The target is UPF0235 protein CL725_06250, from Chloroflexota.

Target sequence: MANKPQDSCTLKVRVQPKASRNQVDGFEDGTLRLRVTAPPAEGKANAGVIALMAKTLGVSKSRLEIVRGHGSRDKVVSIDTLTEQEARRRIDAVAKD

Starting minibinder: SRRARLERRLQRAFARAQGEPPDSESARQAVRQVFRLNPDRDLSLREQARELERYLREDIRRGYLEDDPEEYREVLAHYEAIFARLRAFVAAAE

Predicted complex (target, then binder):
């Protein structure tokens, strides 16, 4: 069955670039906290965010889009064909305490 | 359409300015968002490039200045070099 548009979501994301490793830290006040090794400039941090989220959620990178905050630590990422509830469940399964 | 062609041209120029391949996903997403923010405006390639620069400068300020002014300066300096290259590539195109 084809998924309906309402089965997509957006997440607020806060990114720490130039970290020692890629890591999903978990949600804090509704915002997903991530660490990426990439530097903040030249699009590399954004590529790192997409790669880490795709791996964490088990979806292809093409299902993920940064829709706001391309130059900011504070981003909004859309996730095609995955509900927010399910995205949160998958993220919580891998987040480090 | 003319708008779609401008979007692709700006996308490729921005990817090149970042030292990325022309199909850079991050460049495509940033440019697409700028075009979405101005859906009814009939802007030139140069004007769209300026909107992209404004969008990214605002994002950089919001994301870094308050938390870490030294990192803000470093990140901004990197993007200003990218913007200078972008302006040159856009000027060469039209």

All structures and effects on binding here are computed predictions, not measurements.

The first candidate carries Q29I in binder helix 2 and Y55E in helix 3. The starting design, its parent, cannot be placed reliably on the target, so Gln29 and Tyr55 have no assignable contacts. If the pair is introduced, the predicted verdict for binding is impairment. The candidate has no reliable placement either, so contacts cannot explain the result. The parent stays.

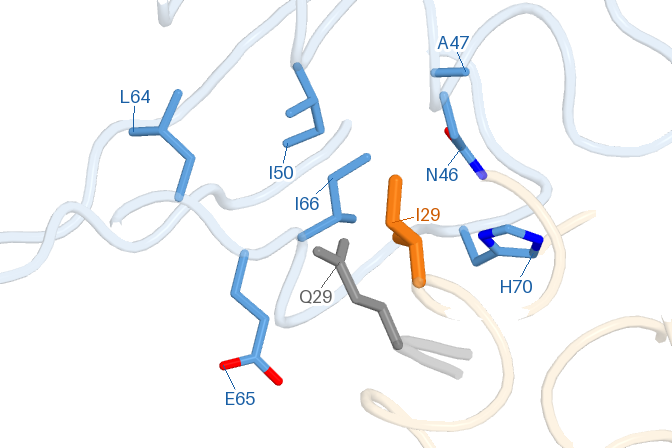
Q29I near target Ile50, Leu64, Glu65, Ile66 and His70, with the old side chain in gray, the new one in orange and target residues in blue. Here and below, any dashes link polar atoms that lie close in one sampled model; the text goes by what most predictions agree on, which may be fewer bonds.

G63Y puts a large aromatic ring in helix 3, replacing a glycine with no established partner. This candidate is predicted to be a weaker binder than the parent and is set aside. Its position on the target remains uncertain, which suggests only that bulk here is not enough to anchor it.

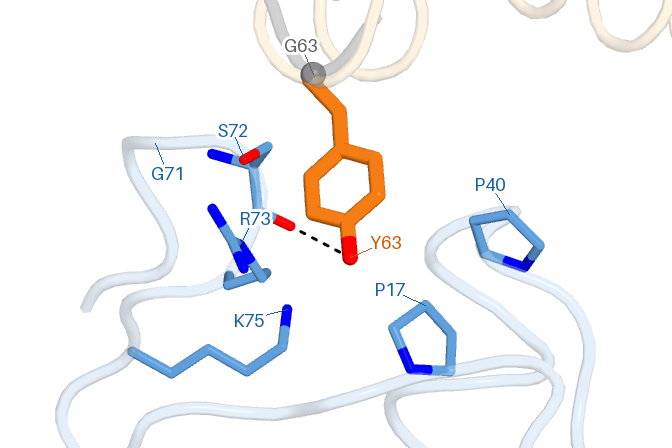
G63Y, with the parent overlaid on the candidate's pose, near target Gly71, Ser72 and Arg73.

A30I and R36N add a branched hydrophobic group and remove a positive charge in helix 2, where the parent's contacts are undefined. The double change hurts predicted binding. No trustworthy pose emerges to explain why, and the two effects cannot be separated.

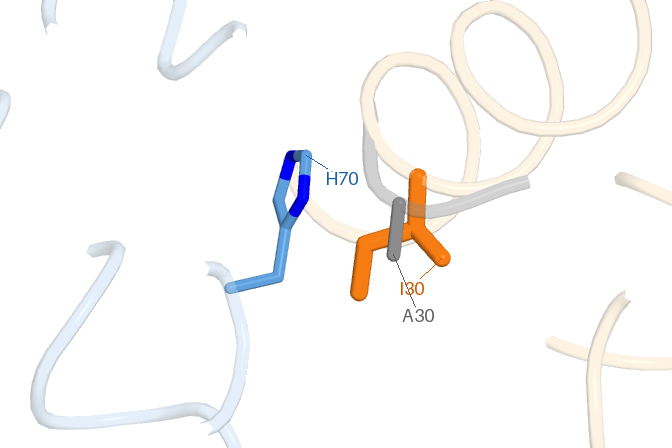
A30I beside target His70.

Next come Q18A in helix 1 and D59P in helix 3, again at residues without assignable partners. With both introduced, binding is expected to be impaired. The placement stays unresolved. Proline lacks the backbone NH that a helix uses for hydrogen bonding and may distort helix 3, though losing either polar side chain could also matter.

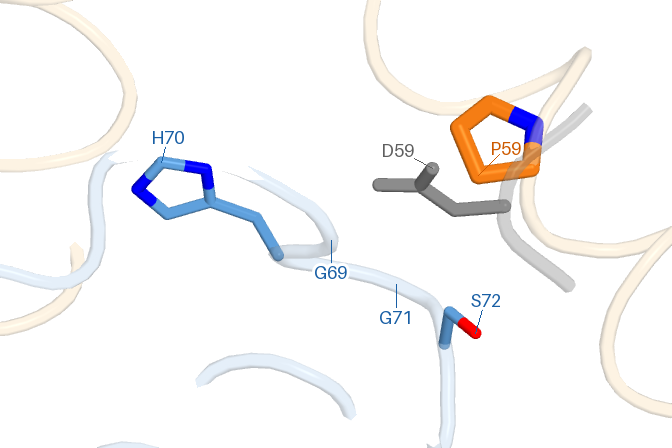
D59P beside the target loop from Gly69 to Ser72.

Y64Q exchanges a helix 3 aromatic ring, whose contacts are unknown, for a flexible amide. The candidate is modelled as a weaker binder than the parent. It too lacks a dependable pose, so there is no structural account of the loss.

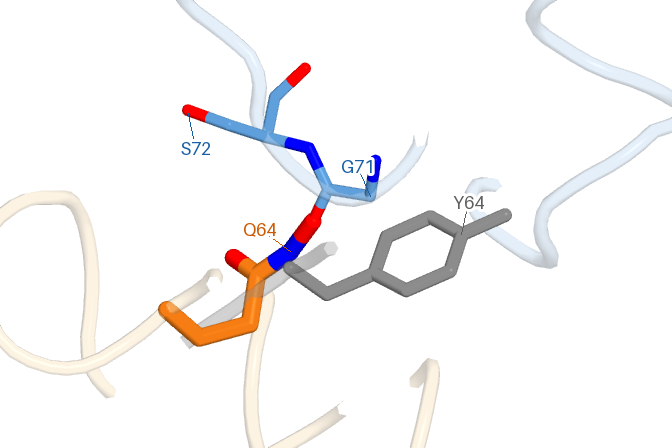
Y64Q, with the parent overlaid on the candidate's pose, near target Gly71 and Ser72.

Q33F in helix 2 and D59Y in helix 3 replace two polar residues, neither with a defined partner, by aromatics. The change hurts computed binding. The added rings bring no settled interface, and neither can be blamed alone. The starting design is still the parent.

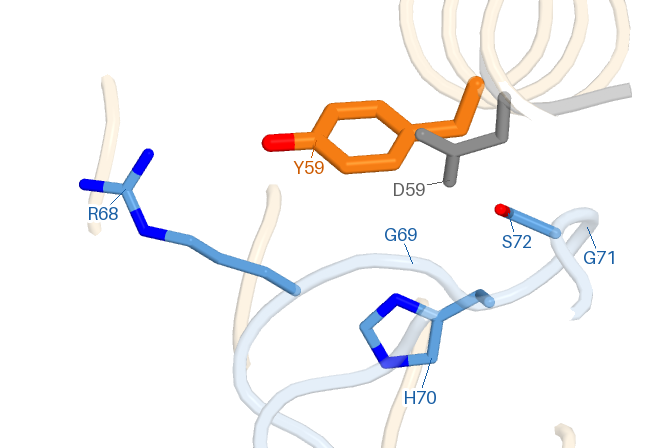
D59Y beside target Arg68 through Ser72.

E25L makes a helix 2 position hydrophobic, while G63D adds a carboxylate to helix 3. Neither Glu25 nor Gly63 has assignable contacts. If both are introduced, the predicted verdict is improvement, and the binder now takes a defined position. Leu25 rests against target Lys61. Asp63 forms salt bridges with target Arg14 and Arg73, lies against Ser72 and Arg73, and makes backbone-mediated hydrogen bonds with Arg73. Pairing with the arginines plausibly anchors helix 3 despite the like charge of nearby target Asp74, although Leu25 may share the credit. This candidate becomes the parent.

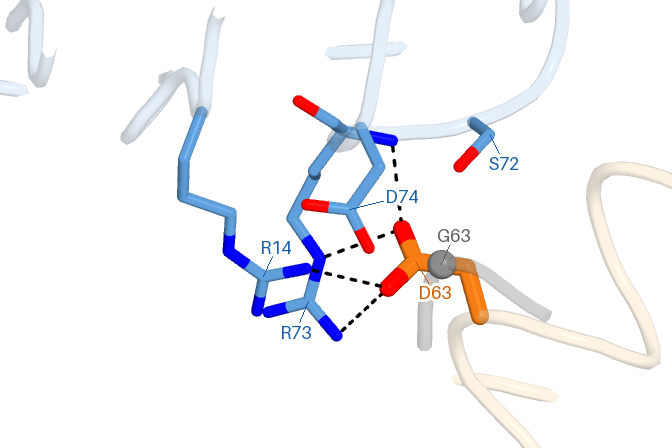
G63D among target Arg14, Ser72, Arg73 and Asp74.

D63S substitutes a small hydroxyl side chain for the aspartate that bridges target Arg14 and Arg73. The candidate is predicted to be a much weaker binder than the parent. Its placement becomes unreliable even with Leu25 present. Serine can form hydrogen bonds but not salt bridges, so the negative charge is probably what this site needs. Asp63 stays.

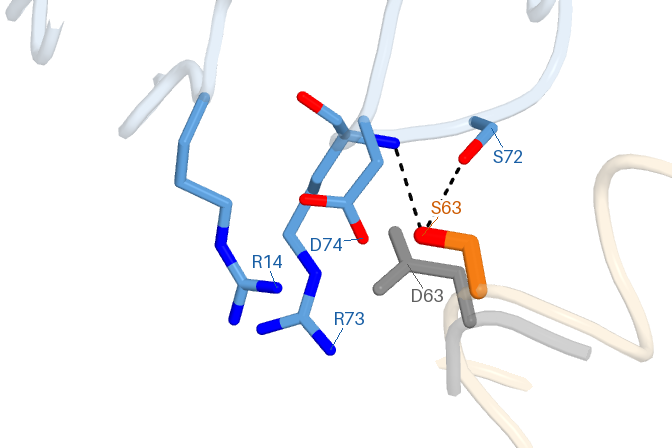
D63S among target Arg14, Ser72, Arg73 and Asp74.

D59V alters a helix 3 aspartate that sits against target Gly69, Gly71 and Ser72 and hydrogen bonds to the backbone of His70 and Gly71. The change severely hurts predicted binding, and no dependable pose remains. A short carboxylate suits the exposed backbone NH groups of a glycine-rich loop. Valine is similar in size but cannot accept those bonds, which likely explains the loss.

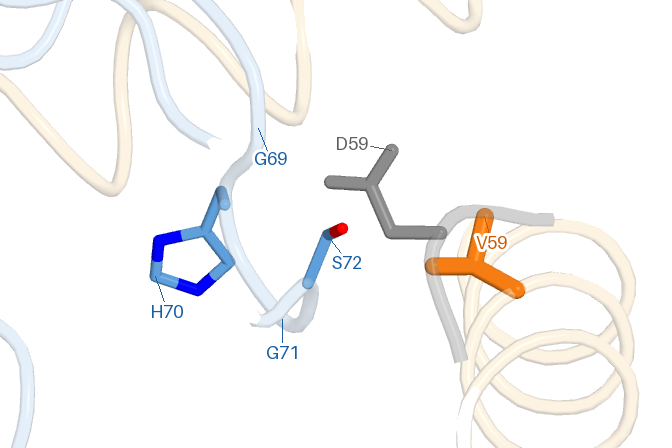
D59V beside target Gly69, His70, Gly71 and Ser72.

Q18E changes an amide to an acid in helix 1, where Gln18 touches target Glu42 and hydrogen bonds to the backbone of Gly43. If it is introduced, the expected result is a large impairment. The binder can no longer be placed with confidence. Glutamate keeps the shape but loses the hydrogen bond donor and would bring a negative charge next to target Glu42, and either could be responsible.

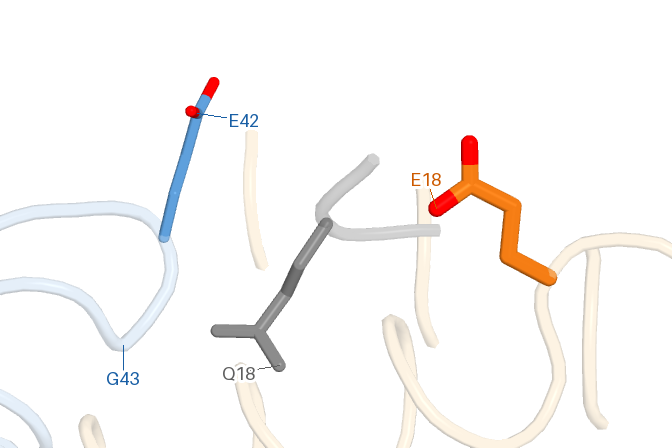
Q18E, overlaid on the parent's pose, near target Glu42 and Gly43.

Y55W in helix 3 is paired with Y79A in helix 4. Tyr55 lies against target His70 and hydrogen bonds to it and to the Gly69 backbone, while binder Tyr79 covers target Ala41. The candidate is computed to be a weaker binder than the parent and is dropped. Trp55 still meets target His70 but makes neither hydrogen bond, and Ala79 only grazes target Glu42. The missing hydroxyl at 55 and the reduced packing at 79 are both plausible causes.

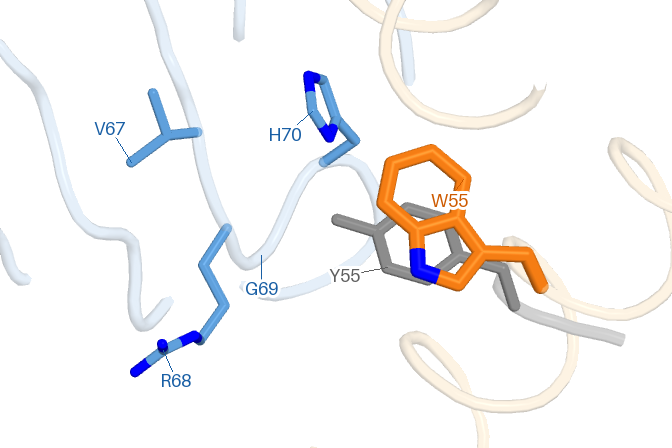
Y55W beside target Val67, Arg68, Gly69 and His70.

H78Q replaces a helix 4 histidine that leans on target Ala41. The change helps predicted binding. Gln78 keeps that contact, and its neighbor Tyr79 gains a hydrogen bond to the backbone of target Pro40. The benefit may be indirect, with the more flexible glutamine letting helix 4 settle against this loop. H78Q joins E25L and G63D in the parent.

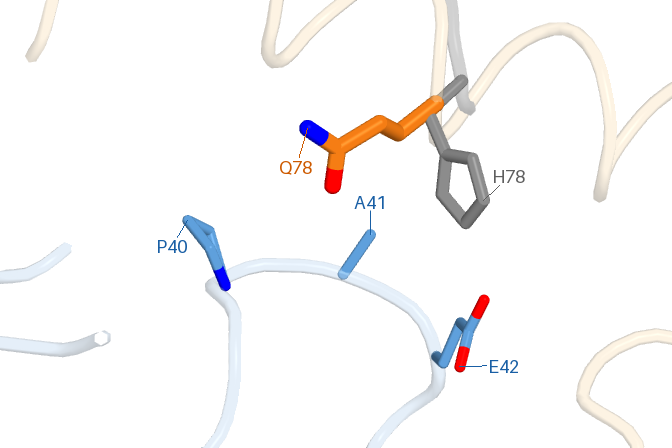
H78Q near target Pro40, Ala41 and Glu42.

Q29N is combined with D59Y. In helix 2, Gln29 touches target Glu65, hydrogen bonds to the backbone of Leu64 and Ile66, and bonds through its own backbone to target His70. Binder Asp59 holds the target loop from Gly69 to Ser72. With both mutations, the predicted verdict is severe impairment, and the pose becomes uncertain. Removing Asp59 could suffice, as D59V suggests, but asparagine may also be too short to reach the target strand.

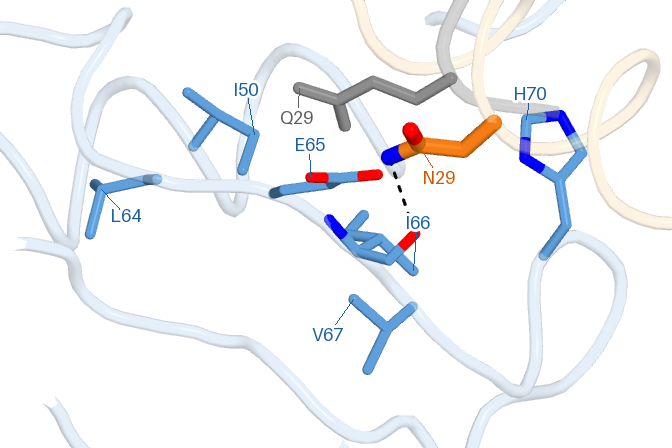
Q29N near target Ile50, Leu64 through Val67, and His70.

Q29H comes with E66P in helix 3. Gln29 bonds to the target strand at Leu64 and Ile66, whereas binder Glu66 has no persistent target contact. This candidate is predicted to be a stronger binder than the parent. His29 preserves the glutamine's interactions and adds packing against target Ile50 and Ile66, and binder Leu25 gains packing against target Ile50 and Lys61. Pro66 makes no lasting contact. A ring that both hydrogen bonds and covers hydrophobic surface seems to suit this site, though an effect of proline on the binder's shape cannot be excluded. Both mutations pass into the parent.

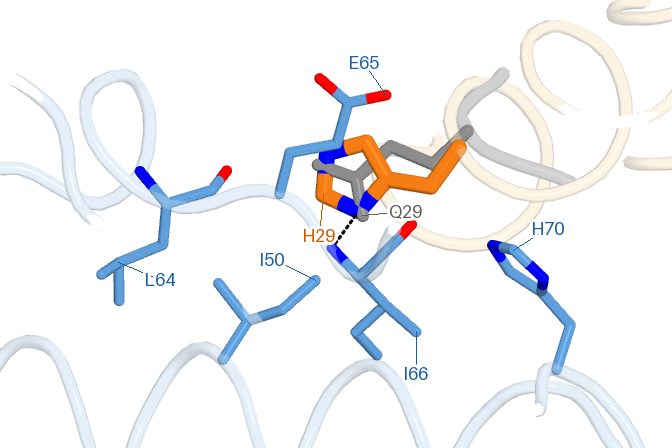
Q29H near target Ile50, Leu64, Glu65, Ile66 and His70.

H29Y enlarges the ring that meets target Ile50 and the Leu64 to Ile66 strand, and L56K puts a charge in place of a helix 3 leucine touching target His70. Together they badly hurt modelled binding, leaving no credible pose. Tyrosine may not fit or reproduce the histidine's hydrogen bonds, and lysine may be costly to bury. This candidate does not distinguish the two.

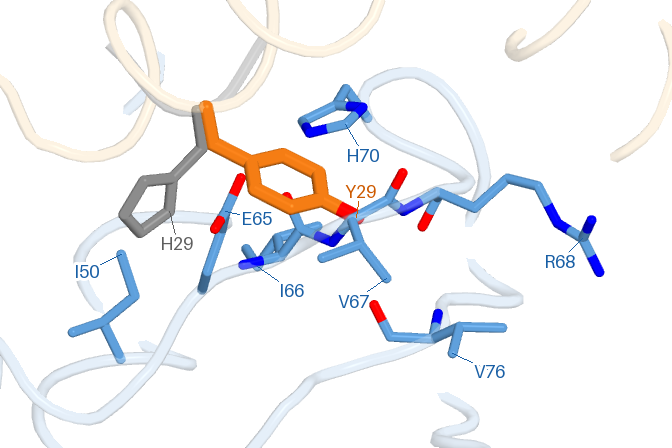
H29Y, overlaid on the parent's pose, near target Ile50, Glu65 through Arg68, and His70.

L25F in helix 2 is paired with I82K in helix 4. Leu25 contacts target Ile50 and Lys61, and Ile82 contacts target Ala41 and Glu42. If both are introduced, binding is predicted to be greatly impaired. The placement is too uncertain to assign new contacts. Phenylalanine may crowd its site, or lysine may give up more in hydrophobic packing than it could recover from target Glu42.

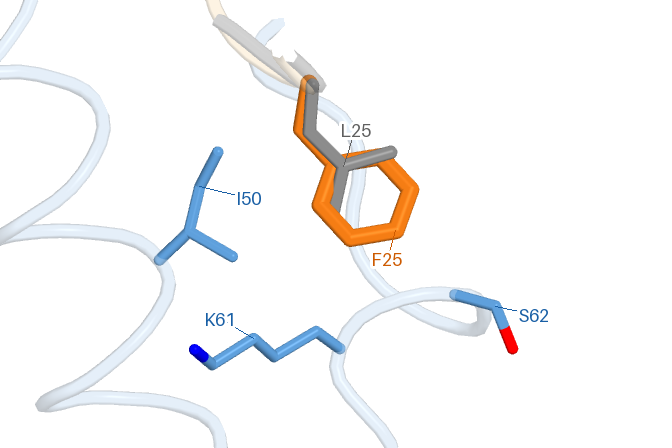
L25F, overlaid on the parent's pose, near target Ile50, Lys61 and Ser62.

I60S shrinks a helix 3 residue that rests on target Gly71. The candidate is predicted to bind about as well as the parent. Ser60 makes a backbone-to-backbone hydrogen bond with that glycine. Elsewhere, binder Gln18 loses its packing with target Glu42, Asp67 its salt bridge with target Arg73, and Tyr79 its hydrogen bond with target Pro40. The gain and losses may roughly cancel, and the parent keeps Ile60.

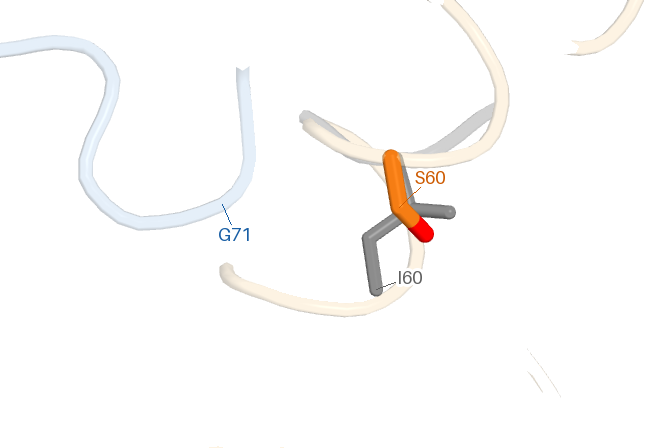
I60S beside target Gly71.

D63Y replaces the aspartate paired with target Arg14 and Arg73, while Q78E puts an acid where glutamine touches target Ala41. The change sharply hurts predicted binding, and the interface is no longer defined. As with D63S, loss of the salt bridges is a likely cause, though the effect of Glu78 is not isolated.

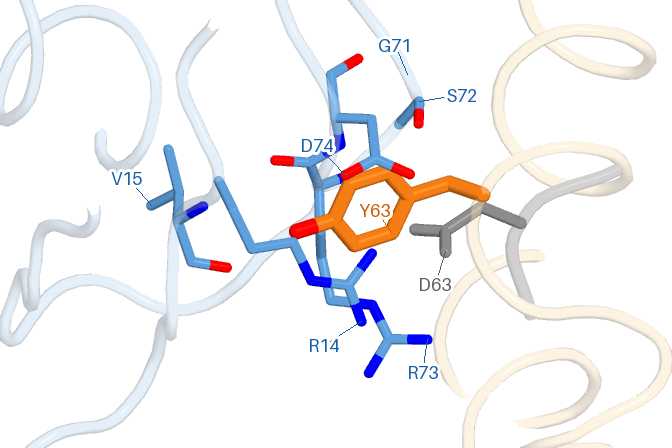
D63Y, overlaid on the parent's pose, near target Arg14 and Gly71 through Asp74.

L25F is now combined with D63A, altering both the leucine against target Ile50 and Lys61 and the aspartate at the target's arginine pair. With these introduced, the computed verdict is a large impairment, again without a reliable pose. This fits a need for negative charge at 63. Phe25 is never tested alone, so its share is unknown. The parent stays.

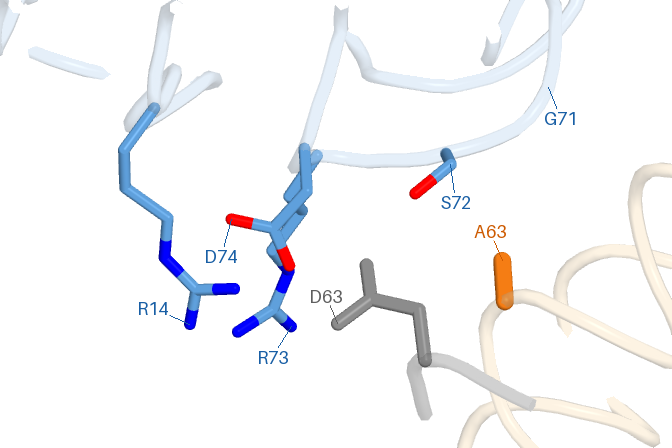
D63A near target Arg14, Gly71, Ser72, Arg73 and Asp74.

The best design overall carries E25L, Q29H, G63D, E66P and H78Q. It has a confidently modelled interface and is predicted to bind far better than the starting design.

Final minibinder: SRRARLERRLQRAFARAQGEPPDSLSARHAVRQVFRLNPDRDLSLREQARELERYLREDIRRDYLPDDPEEYREVLAQYEAIFARLRAFVAAAE

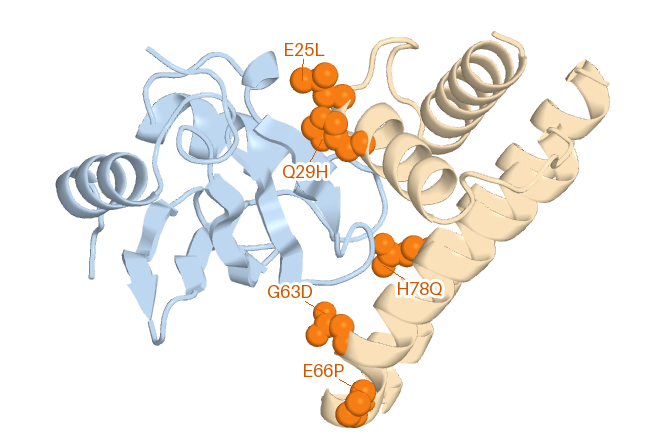
The whole final complex, with the target in pale blue, the binder in pale orange and side chains that differ from the start as orange spheres.

The predictions favor a binder that grips the target's Gly69 to Arg73 loop with two short acids on helix 3. Asp63 pairs with target Arg14 and Arg73, and Asp59 hydrogen bonds to the loop backbone. A single neutral substitution at either position causes a large predicted loss. Around them, binder Ala30, Gln33, Tyr55 and Leu56 surround target His70, and binder Tyr64 and Asp67 meet target Arg73. Position 60 is more forgiving, accepting isoleucine or serine.

Along the target's Leu64 to Val67 strand and nearby Ile50, the favored design has histidine at 29, combining hydrogen bonds to the target backbone with packing, and leucine at 25. Both preferences rest on paired mutations. Binder Arg32 and Arg36 complement target Glu65. At the target's Pro40 to Gly43 loop, the predictions favor neutral amides at 18 and 78, supported by packing from binder Val75, Tyr79 and Ile82.

The clearest things to avoid are removing either anchoring aspartate and placing an acid at 18 beside target Glu42. Less certainly, since the mutations come in pairs, the predictions also disfavor larger rings at 25, 29 and 55, lysine at the hydrophobic positions 56 and 82, and trimming Tyr79 to alanine.